Biochemist: The target is a bacterial CRM domain-containing protein: MPLTGKQRRHLRALGHHLEPVVIVGQAGVTEGVIAAIEQALQDHELIKVKINEGPETRQEAAARIAEGAQAELAQLLGRTALVFKKRKKDSKFEKF

The starting binder is a nanobody, numbered sequentially along its chain: EVQLVESGGGLVQPGGSLRLSCAASGRTSGINSMAWYRQAPGKGRELVAGIFRDGSTLYADSVKGRFTISRDNAKNTLYLQMNSLRPEDTAVYYCAALRFDGDDDSGDDYESKRYWGQGTLVTVSS

A model of the two together, with the target as the first chain:
């Protein structure tokens, strides 16, 4: 289900204090980066990803992350992506 | 708002081929990727193939070598050529678009929204 505007604002508020847990390096959004993002989303559901300078624009990198991890992009601000994927089981975001 | 309309589904024998189409309309200028997903009975929706603005693609392992995603930018139409179809490819196939929207005038702050079509049924059976 798509996120509503209220849900997105809520996620952004939560994300303000997060530290990046995955870094996209100069090789860009690789299969290894996607695997790391998938694991982090399983662990936390809402994560911050730092997108360093690389072969992709920040929007290209964000799109690859969203499609590759099958996740929602709650915010792309500068070179920081706030990425969300609700767990199928025991989600902290079941009714938000 | 983005509207997506799929077509091309149907009944086909194992080993056969089908070509799916997805026409996109509305606010299409912000679309950063388009993709095909599928949902078999009793299962969750899964990614089949995606294509990004720069033309690069990704595929689920189960369809690599058999399916080809492509697009016609002039017609805002996404295609999925499905060859060597198997009974396990039976599913409702959905077109999806990932659109980026800016939150301010600087263009520095974006969010993504994913839009879905209504689906087209593909049945692979003797």
């Amino acid at each position: 289900m798509p996120l509503t505007g209220k849900q997105r604002r809520h996620l952004r508020a939560l994300g303000h204090h997060l530290e990046p847990v995955v870094i996209v390096g100069q090789a860009g959004v690789t299969e290894g980066v996607i695997a790391a993002i998938e694991q982090a989303l399983q662990d936390h559901e809402l994560i911050k990803v730092k997108i360093n300078e690389g072969p992709e624009t920040r929007q290209e990198a964000a799109a690859r992350i969203a499609e590759g991890a099958q996740a929602e992009l709650a915010q792309l601000l500068g070179r920081t992506a706030l990425v969300f994927k609700k767990r199928k089981k025991d989600s902290k975001f079941e009714k938000f | 708002e983005v509207q997506l309309v799929e077509s091309g589904g149907g009944l086909v024998q194992p080993g056969g081929s089908l070509r799916l189409s997805c026409a996109a309309s509305g606010r299409t200028s912000g679309i950063n990727s388009m993709a095909w997903y599928r949902q078999a009975p009793g299962k969750g929706r899964e990614l089949v193939a995606g294509i990004f603005r720069d033309g690069s693609t990704l595929y689920a392992d189960s369809v690599k070598g058999r399916f080809t995603i492509s697009r016609d930018n002039a017609k805002n139409t996404l295609y999925l050529q499905m060859n060597s179809l198997r009974p396990e490819d039976t599913a409702v196939y959905y077109c999806a678009a990932l659109r980026f929207d800016g939150d301010d005038d600087s263009g520095d702050d974006y969010e993504s929204k994913r839009y879905w079509g209504q689906g087209t049924l593909v049945t692979v059976s003797s």

Structural biologist: All the structures and binding outcomes here come from a prediction model, not from measurement.

Biochemist: Should I prioritize S56W when choosing which binders to make?

Structural biologist: No, deprioritize it; predicted binding falls. Ser56, in the binder's CDR2, hydrogen-bonds to the target's Arg64, whereas tryptophan only rests against it. The binder's Asp108 also loses its salt bridge to target Arg58. A small polar group seems to suit this spot, and the starting design remains the parent.

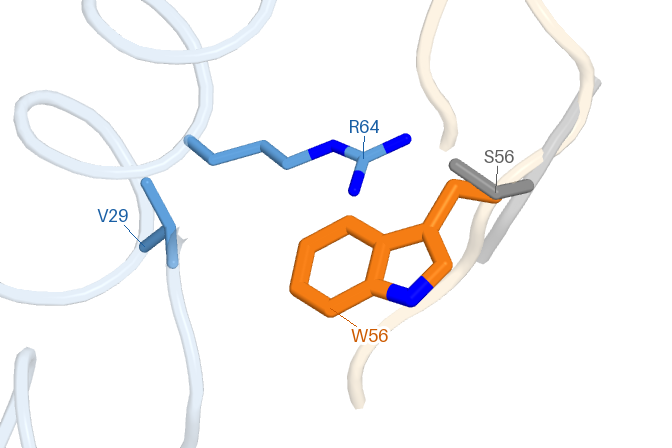
S56W near target Val29 and Arg64, with the old side chain gray, the new one orange and target residues blue. Only one of the repeated predictions is pictured each time, with dashes for its possible hydrogen bonds; only those that persist from model to model count as bonds in the text.

Biochemist: What happens to binding if we go with L58I/D108T?

Structural biologist: Nothing really; it's predicted to be roughly unchanged, so the parent stays. In CDR2, either side chain at 58 only grazes target Glu67. In CDR3, Thr108 gives up the salt bridge to target Arg58 and the hydrogen bonds to target Gly78, but its backbone still bonds to that arginine, which may be enough.

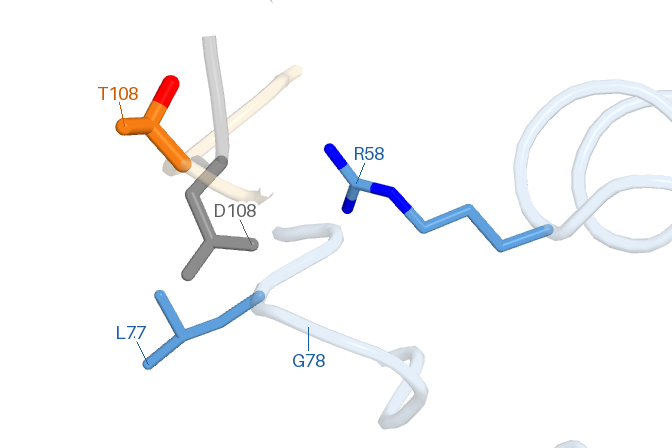
D108T with target Arg58, Leu77 and Gly78.

Biochemist: Does K113H improve binding, or is it a liability?

Structural biologist: It improves predicted binding, and this variant becomes the parent. The local contacts don't explain why, since lysine and histidine at this CDR3 position both just brush target Arg8. Elsewhere, the binder's Asn32 gains packing on target Ala63, its Gly102 a backbone hydrogen bond to target Gln59, and its Arg114 a salt bridge to target Glu72, while some other packing is lost.

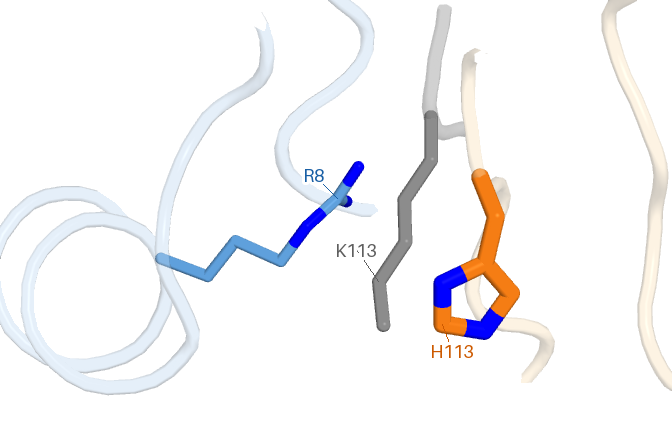
K113H beside target Arg8.

Biochemist: How would you classify the effect of S33F/F52L on affinity: enhancing, neutral, or detrimental?

Structural biologist: Strongly detrimental, by prediction. In the parent, Ser33 of CDR1 hydrogen-bonds to target Glu67, and Phe52 of CDR2 lies across the target helix at Ala63, Arg64 and Glu67. The variant can't be placed reliably on the target. Losing the hydroxyl, the flat ring at 52, or both could be responsible.

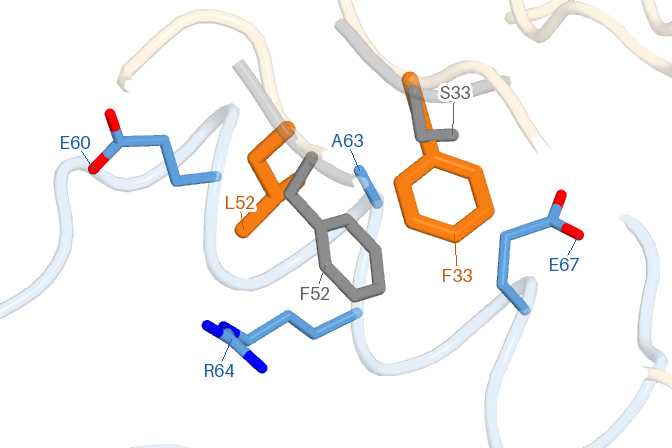
S33F and F52L with target Glu60, Ala63, Arg64 and Glu67.

Biochemist: Would the E111D variant bind the target weaker than the parent, or stronger?

Structural biologist: Probably neither; they're modelled as roughly equal, and the parent stays. The shorter acid in CDR3 still forms a salt bridge with target Arg12, suggesting that reach isn't critical here. Backbone hydrogen bonds from the binder's Gly107 and Asp108 disappear without evident cost.

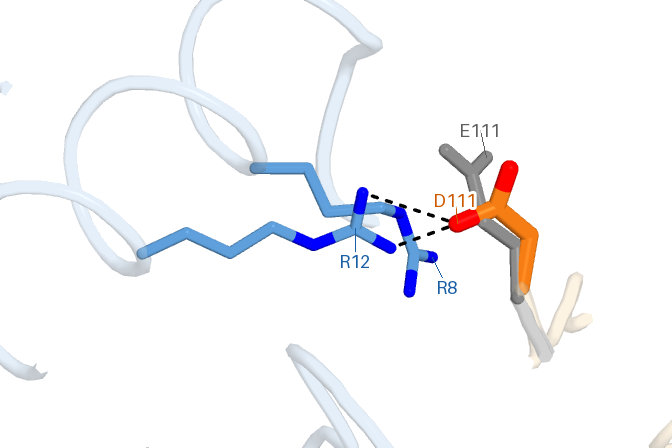
E111D with target Arg8 and Arg12.

Biochemist: Which direction does binding move with G102Q/R114Y?

Structural biologist: Sharply downward, in the prediction. Both changes are in CDR3. Arg114 pairs with the target's Glu67 and Glu72 and hydrogen-bonds to its Ala71 backbone; uncharged tyrosine merely leans on Glu67. Gln102 also loses the backbone bond glycine made to target Gln59. New polar contacts elsewhere in the loop apparently can't compensate.

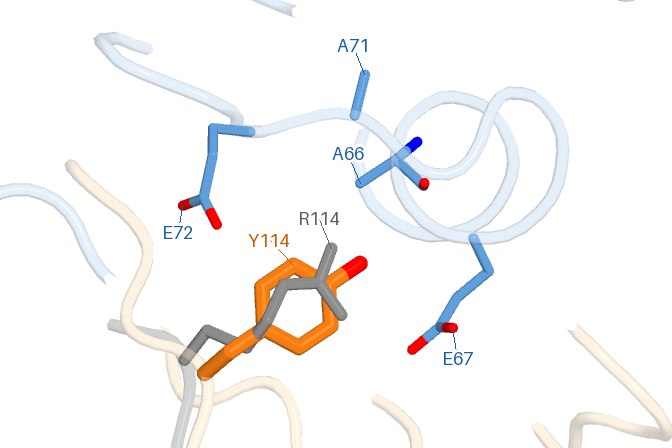
R114Y with target Ala66, Glu67, Ala71 and Glu72.

Biochemist: Should F52K/D109N be a priority to make?

Structural biologist: No; expected binding falls steeply, and no dependable bound arrangement emerges. Lysine puts a flexible positive charge where the binder's Phe52 covered a helical patch that includes target Arg64, plausibly a poor match. But CDR3's Asp109, which sits against target Leu77, loses its charge too, so the blame can't be assigned.

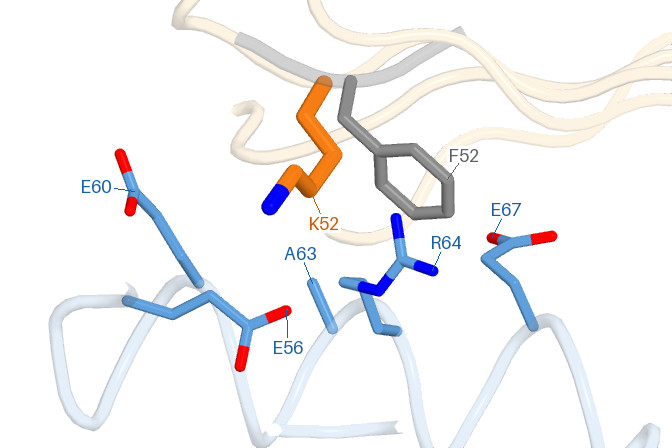
F52K with target Glu60, Ala63, Arg64 and Glu67.

Biochemist: What happens if we go with N32H/D109Y?

Structural biologist: Computed binding is about the same, so neither change is kept. In CDR1, His32 retains asparagine's contact with target Gln59 but not with Ala63. In CDR3, Tyr109 leaves target Leu77 to lie against the target's Arg12 and Gln75, hydrogen-bonding to the arginine. The gains and losses may simply cancel.

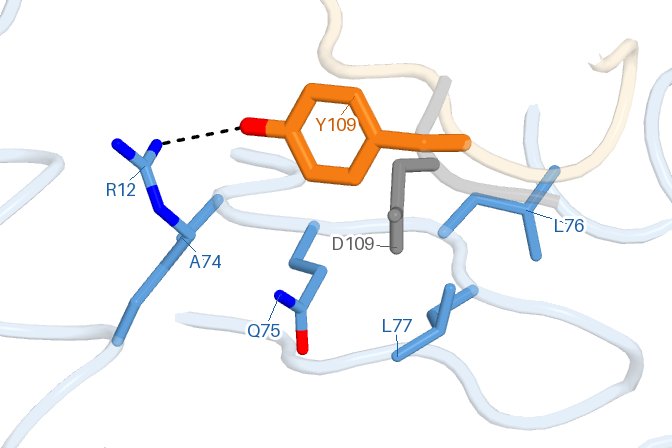
D109Y with target Arg12, Gln75 and Leu77.

Biochemist: Is R114E an improvement or a liability?

Structural biologist: It's a severe predicted liability, leaving the model unsure where the binder sits. The change puts a negative charge where the binder's arginine bridged target Glu67 and Glu72, so attraction probably turns into repulsion. As a lone change, it shows how much this position matters.

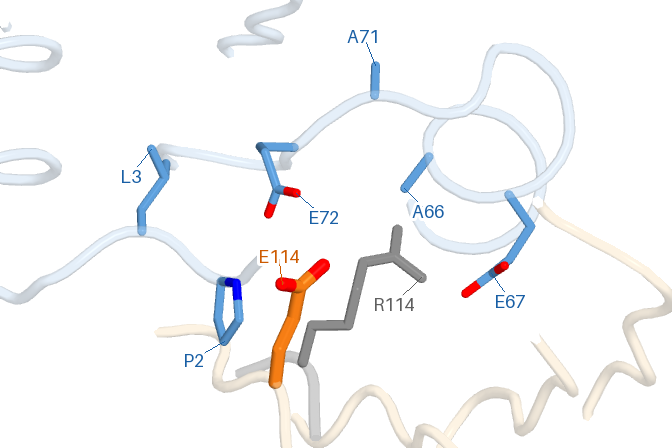
R114E with target Glu67, Ala71 and Glu72.

Biochemist: Is the effect of Y110F enhancing, neutral, or detrimental?

Structural biologist: Detrimental, as modelled. Phe110 in CDR3 keeps the backbone pairing with target Leu76 and the packing on target Arg58, but its other packing shifts from Leu76 to target Gln59. The binder's Gly102, Gly107 and Asp108 each lose a backbone hydrogen bond. With only a hydroxyl removed, I'd infer that a polar group here helps seat the loop.

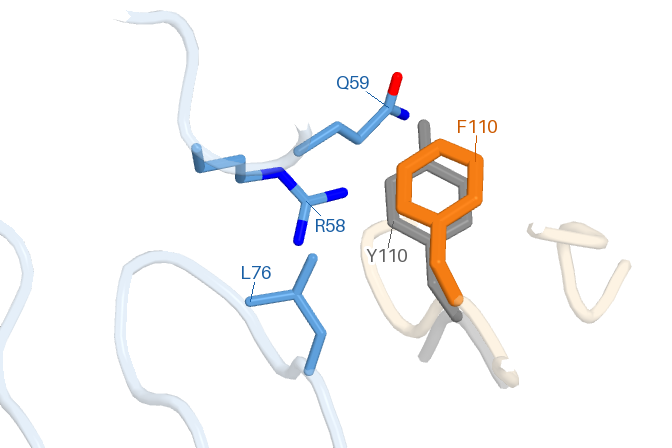
Y110F with target Arg58, Gln59 and Leu76.

Biochemist: Would R114K bind weaker than the parent, or stronger?

Structural biologist: Weaker, the model predicts. Lysine preserves the salt bridge to target Glu67 but loses those links that arginine made to target Glu72 and the Ala71 backbone. Charge alone seems insufficient: arginine's broad guanidinium group can engage several partners at once.

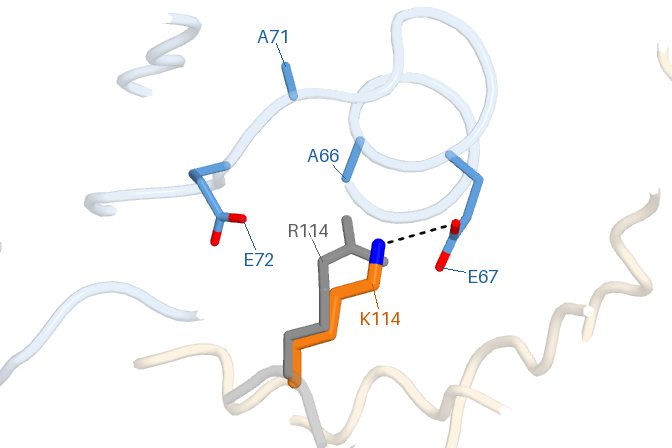
R114K with target Ala66, Glu67, Ala71 and Glu72.

Biochemist: Which way does binding move with N32E/Y110D?

Structural biologist: Upward, by prediction, making this the new parent. The binder's Asp110 forms a salt bridge with target Arg58, which tyrosine only lay against, and hydrogen-bonds to target Gln59 while keeping the backbone pairing with Leu76. In CDR1, Glu32 keeps contact with target Gln59 and Ala63 and adds Glu60, despite their like charges. The new salt bridge is an attractive explanation, but neither change appears alone.

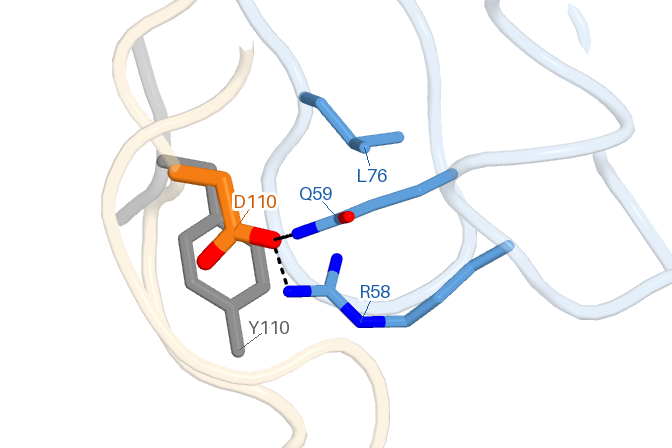
Y110D with target Arg58, Gln59 and Leu76.

Biochemist: Should I prioritize S56Y/D108Q?

Structural biologist: No; predicted binding drops. Like tryptophan earlier, tyrosine at binder position 56 trades serine's hydrogen bond to target Arg64 for packing. The binder's Gln108 keeps its backbone bond to target Arg58 but loses the one to Gly78. The threonine variant tolerated that loss, so I suspect position 56, though this pair can't prove it.

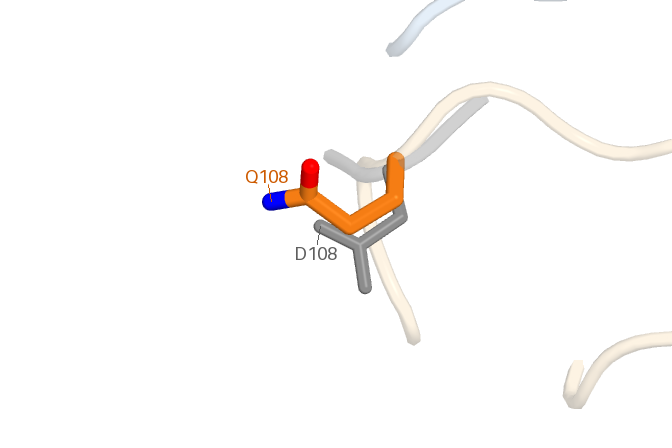
Close-up of D108Q in the binder.

Biochemist: What happens to binding with D54Q/F100R?

Structural biologist: It's predicted to get much weaker. CDR3's Phe100 nestles between helix and strand, against the target's Gln59, Ala62, Leu73 and Leu76. Arginine hardly reaches Gln59, probably because its charge fits that largely nonpolar patch poorly. In CDR2, Gln54 touches target Glu60 in place of aspartate's salt bridge to Arg64. Either loss could matter.

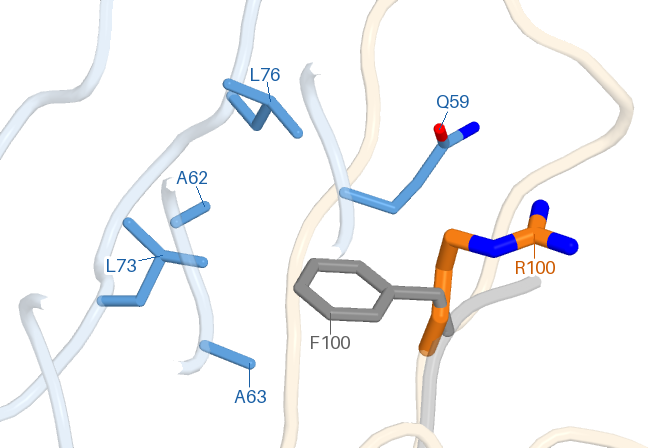
F100R with target Gln59, Ala62, Leu73 and Leu76.

Biochemist: Does S33N/D108L help, or is it a liability?

Structural biologist: It's a major liability in the model. The binder's Asn33 still touches target Glu67 but lacks serine's hydrogen bond. Its Leu108 loses the backbone bonds to both Arg58 and Gly78 of the target and only skims the surface. Both CDR1 and CDR3 thus give up polar anchors, which may explain the size of the drop.

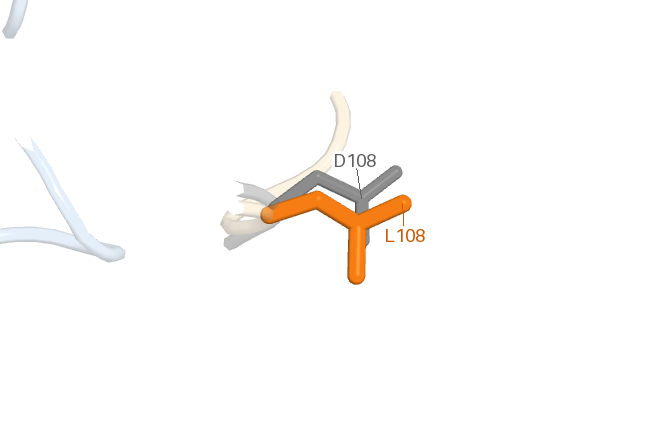
Close-up of D108L in the binder.

Biochemist: How would you classify S33R/L98T: enhancing, neutral, or detrimental?

Structural biologist: Highly detrimental to predicted affinity, with no trustworthy complex to inspect. In the parent, Ser33 bonds to target Glu67, and CDR3's Leu98 covers target Ala63. Arginine complements glutamate in charge but may be too bulky here, while threonine offers less nonpolar surface than leucine. Their effects can't be separated.

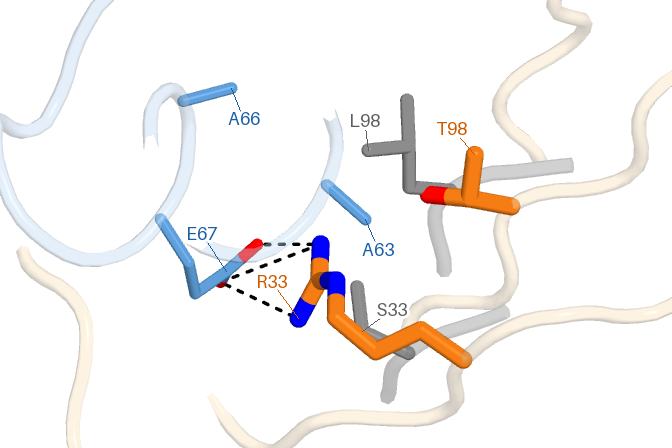
S33R and L98T with target Ala63, Ala66 and Glu67.

Biochemist: Would L58K/R114I bind weaker or stronger than the parent?

Structural biologist: Far weaker is the expectation, and its placement is uncertain. The parent's Leu58 now rests against target Glu67, the same residue its Arg114 pairs with. Isoleucine can't make that salt bridge, which fits the other losses at 114, although the lysine may contribute.

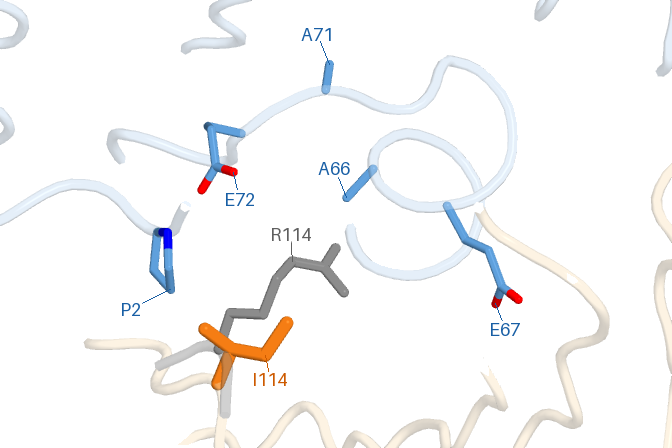
R114I with target Ala66, Glu67, Ala71 and Glu72.

Biochemist: Which direction does binding move with L58A?

Structural biologist: Downward, as computed. Alanine has no lasting contact with the target, whereas the binder's Leu58 reaches target Glu67. Since isoleucine was tolerated in an earlier pair, this CDR2 position seems to benefit from a larger aliphatic side chain.

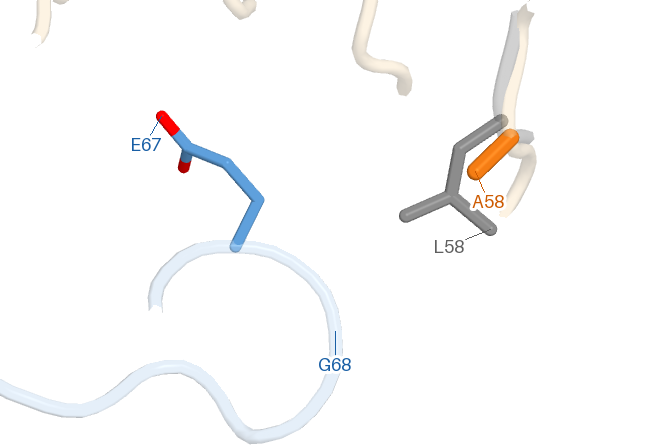
L58A with target Glu67 and Gly68.

Biochemist: Should I prioritize making D103Y/D108E?

Structural biologist: Yes; predicted binding rises, and both CDR3 changes are kept. Asp103 scarcely meets the target's Arg58 and Gln59, while Tyr103 hydrogen-bonds to both through its backbone. Glu108 preserves the backbone bonds to target Arg58 and Gly78. The binder's Gly102 and Asp104 let go of target Gln59 and Thr57, respectively. The loop may settle more favorably, but neither change can take sole credit.

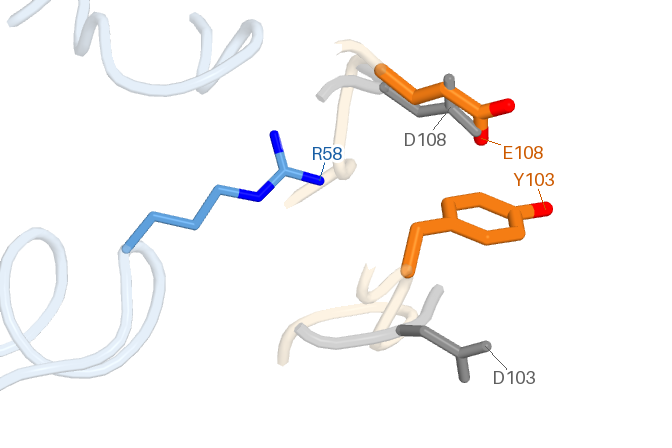
D103Y and D108E beside target Arg58.

Biochemist: Which design comes out best overall?

Structural biologist: That one, carrying N32E/D103Y/D108E/Y110D/K113H. It's predicted to bind far better than the starting design, with a confidently modelled interface. Its sequence is: EVQLVESGGGLVQPGGSLRLSCAASGRTSGIESMAWYRQAPGKGRELVAGIFRDGSTLYADSVKGRFTISRDNAKNTLYLQMNSLRPEDTAVYYCAALRFDGYDDSGEDDESHRYWGQGTLVTVSS

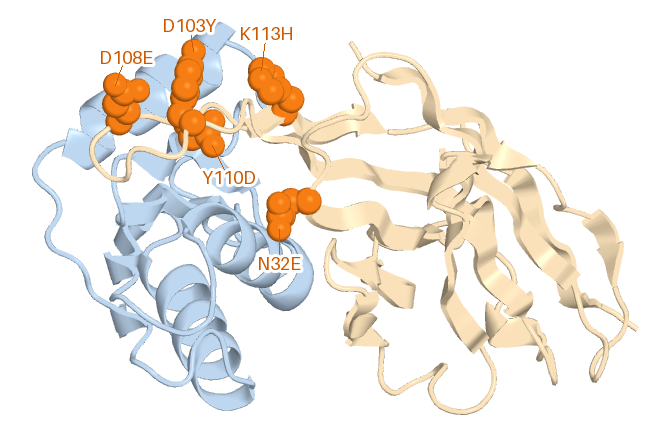
The final complex, with the target pale blue, the binder pale orange and side chains that differ from the start as orange spheres.

Biochemist: So what does this target want from a binder?

Structural biologist: Along the target helix, the predictions favor arginine at binder position 114 and hydrogen bonds from Ser33 and framework Tyr37, all directed at target Glu67. The binder's Asp54 and Ser56 serve as polar partners for target Arg64. Nonpolar cover comes from its Phe52, Leu58 and Leu98, with Phe100 spanning helix and strand.

In CDR3, they favor backbone hydrogen bonds from positions 103, 108 and 110 to the target's Arg58, Gln59, Leu76 and Gly78, made in the best design by tyrosine, glutamate and aspartate. An acid at binder position 111 complements target Arg12, and histidine is preferred to lysine at 113 for unclear reasons.

They argue against replacing the binder's Arg114, even with lysine, and against large aromatics at 56, alanine at 58 or phenylalanine at 110. Enlarging its Ser33 or replacing Phe52 or Phe100 also looks costly, though that evidence comes only from paired changes.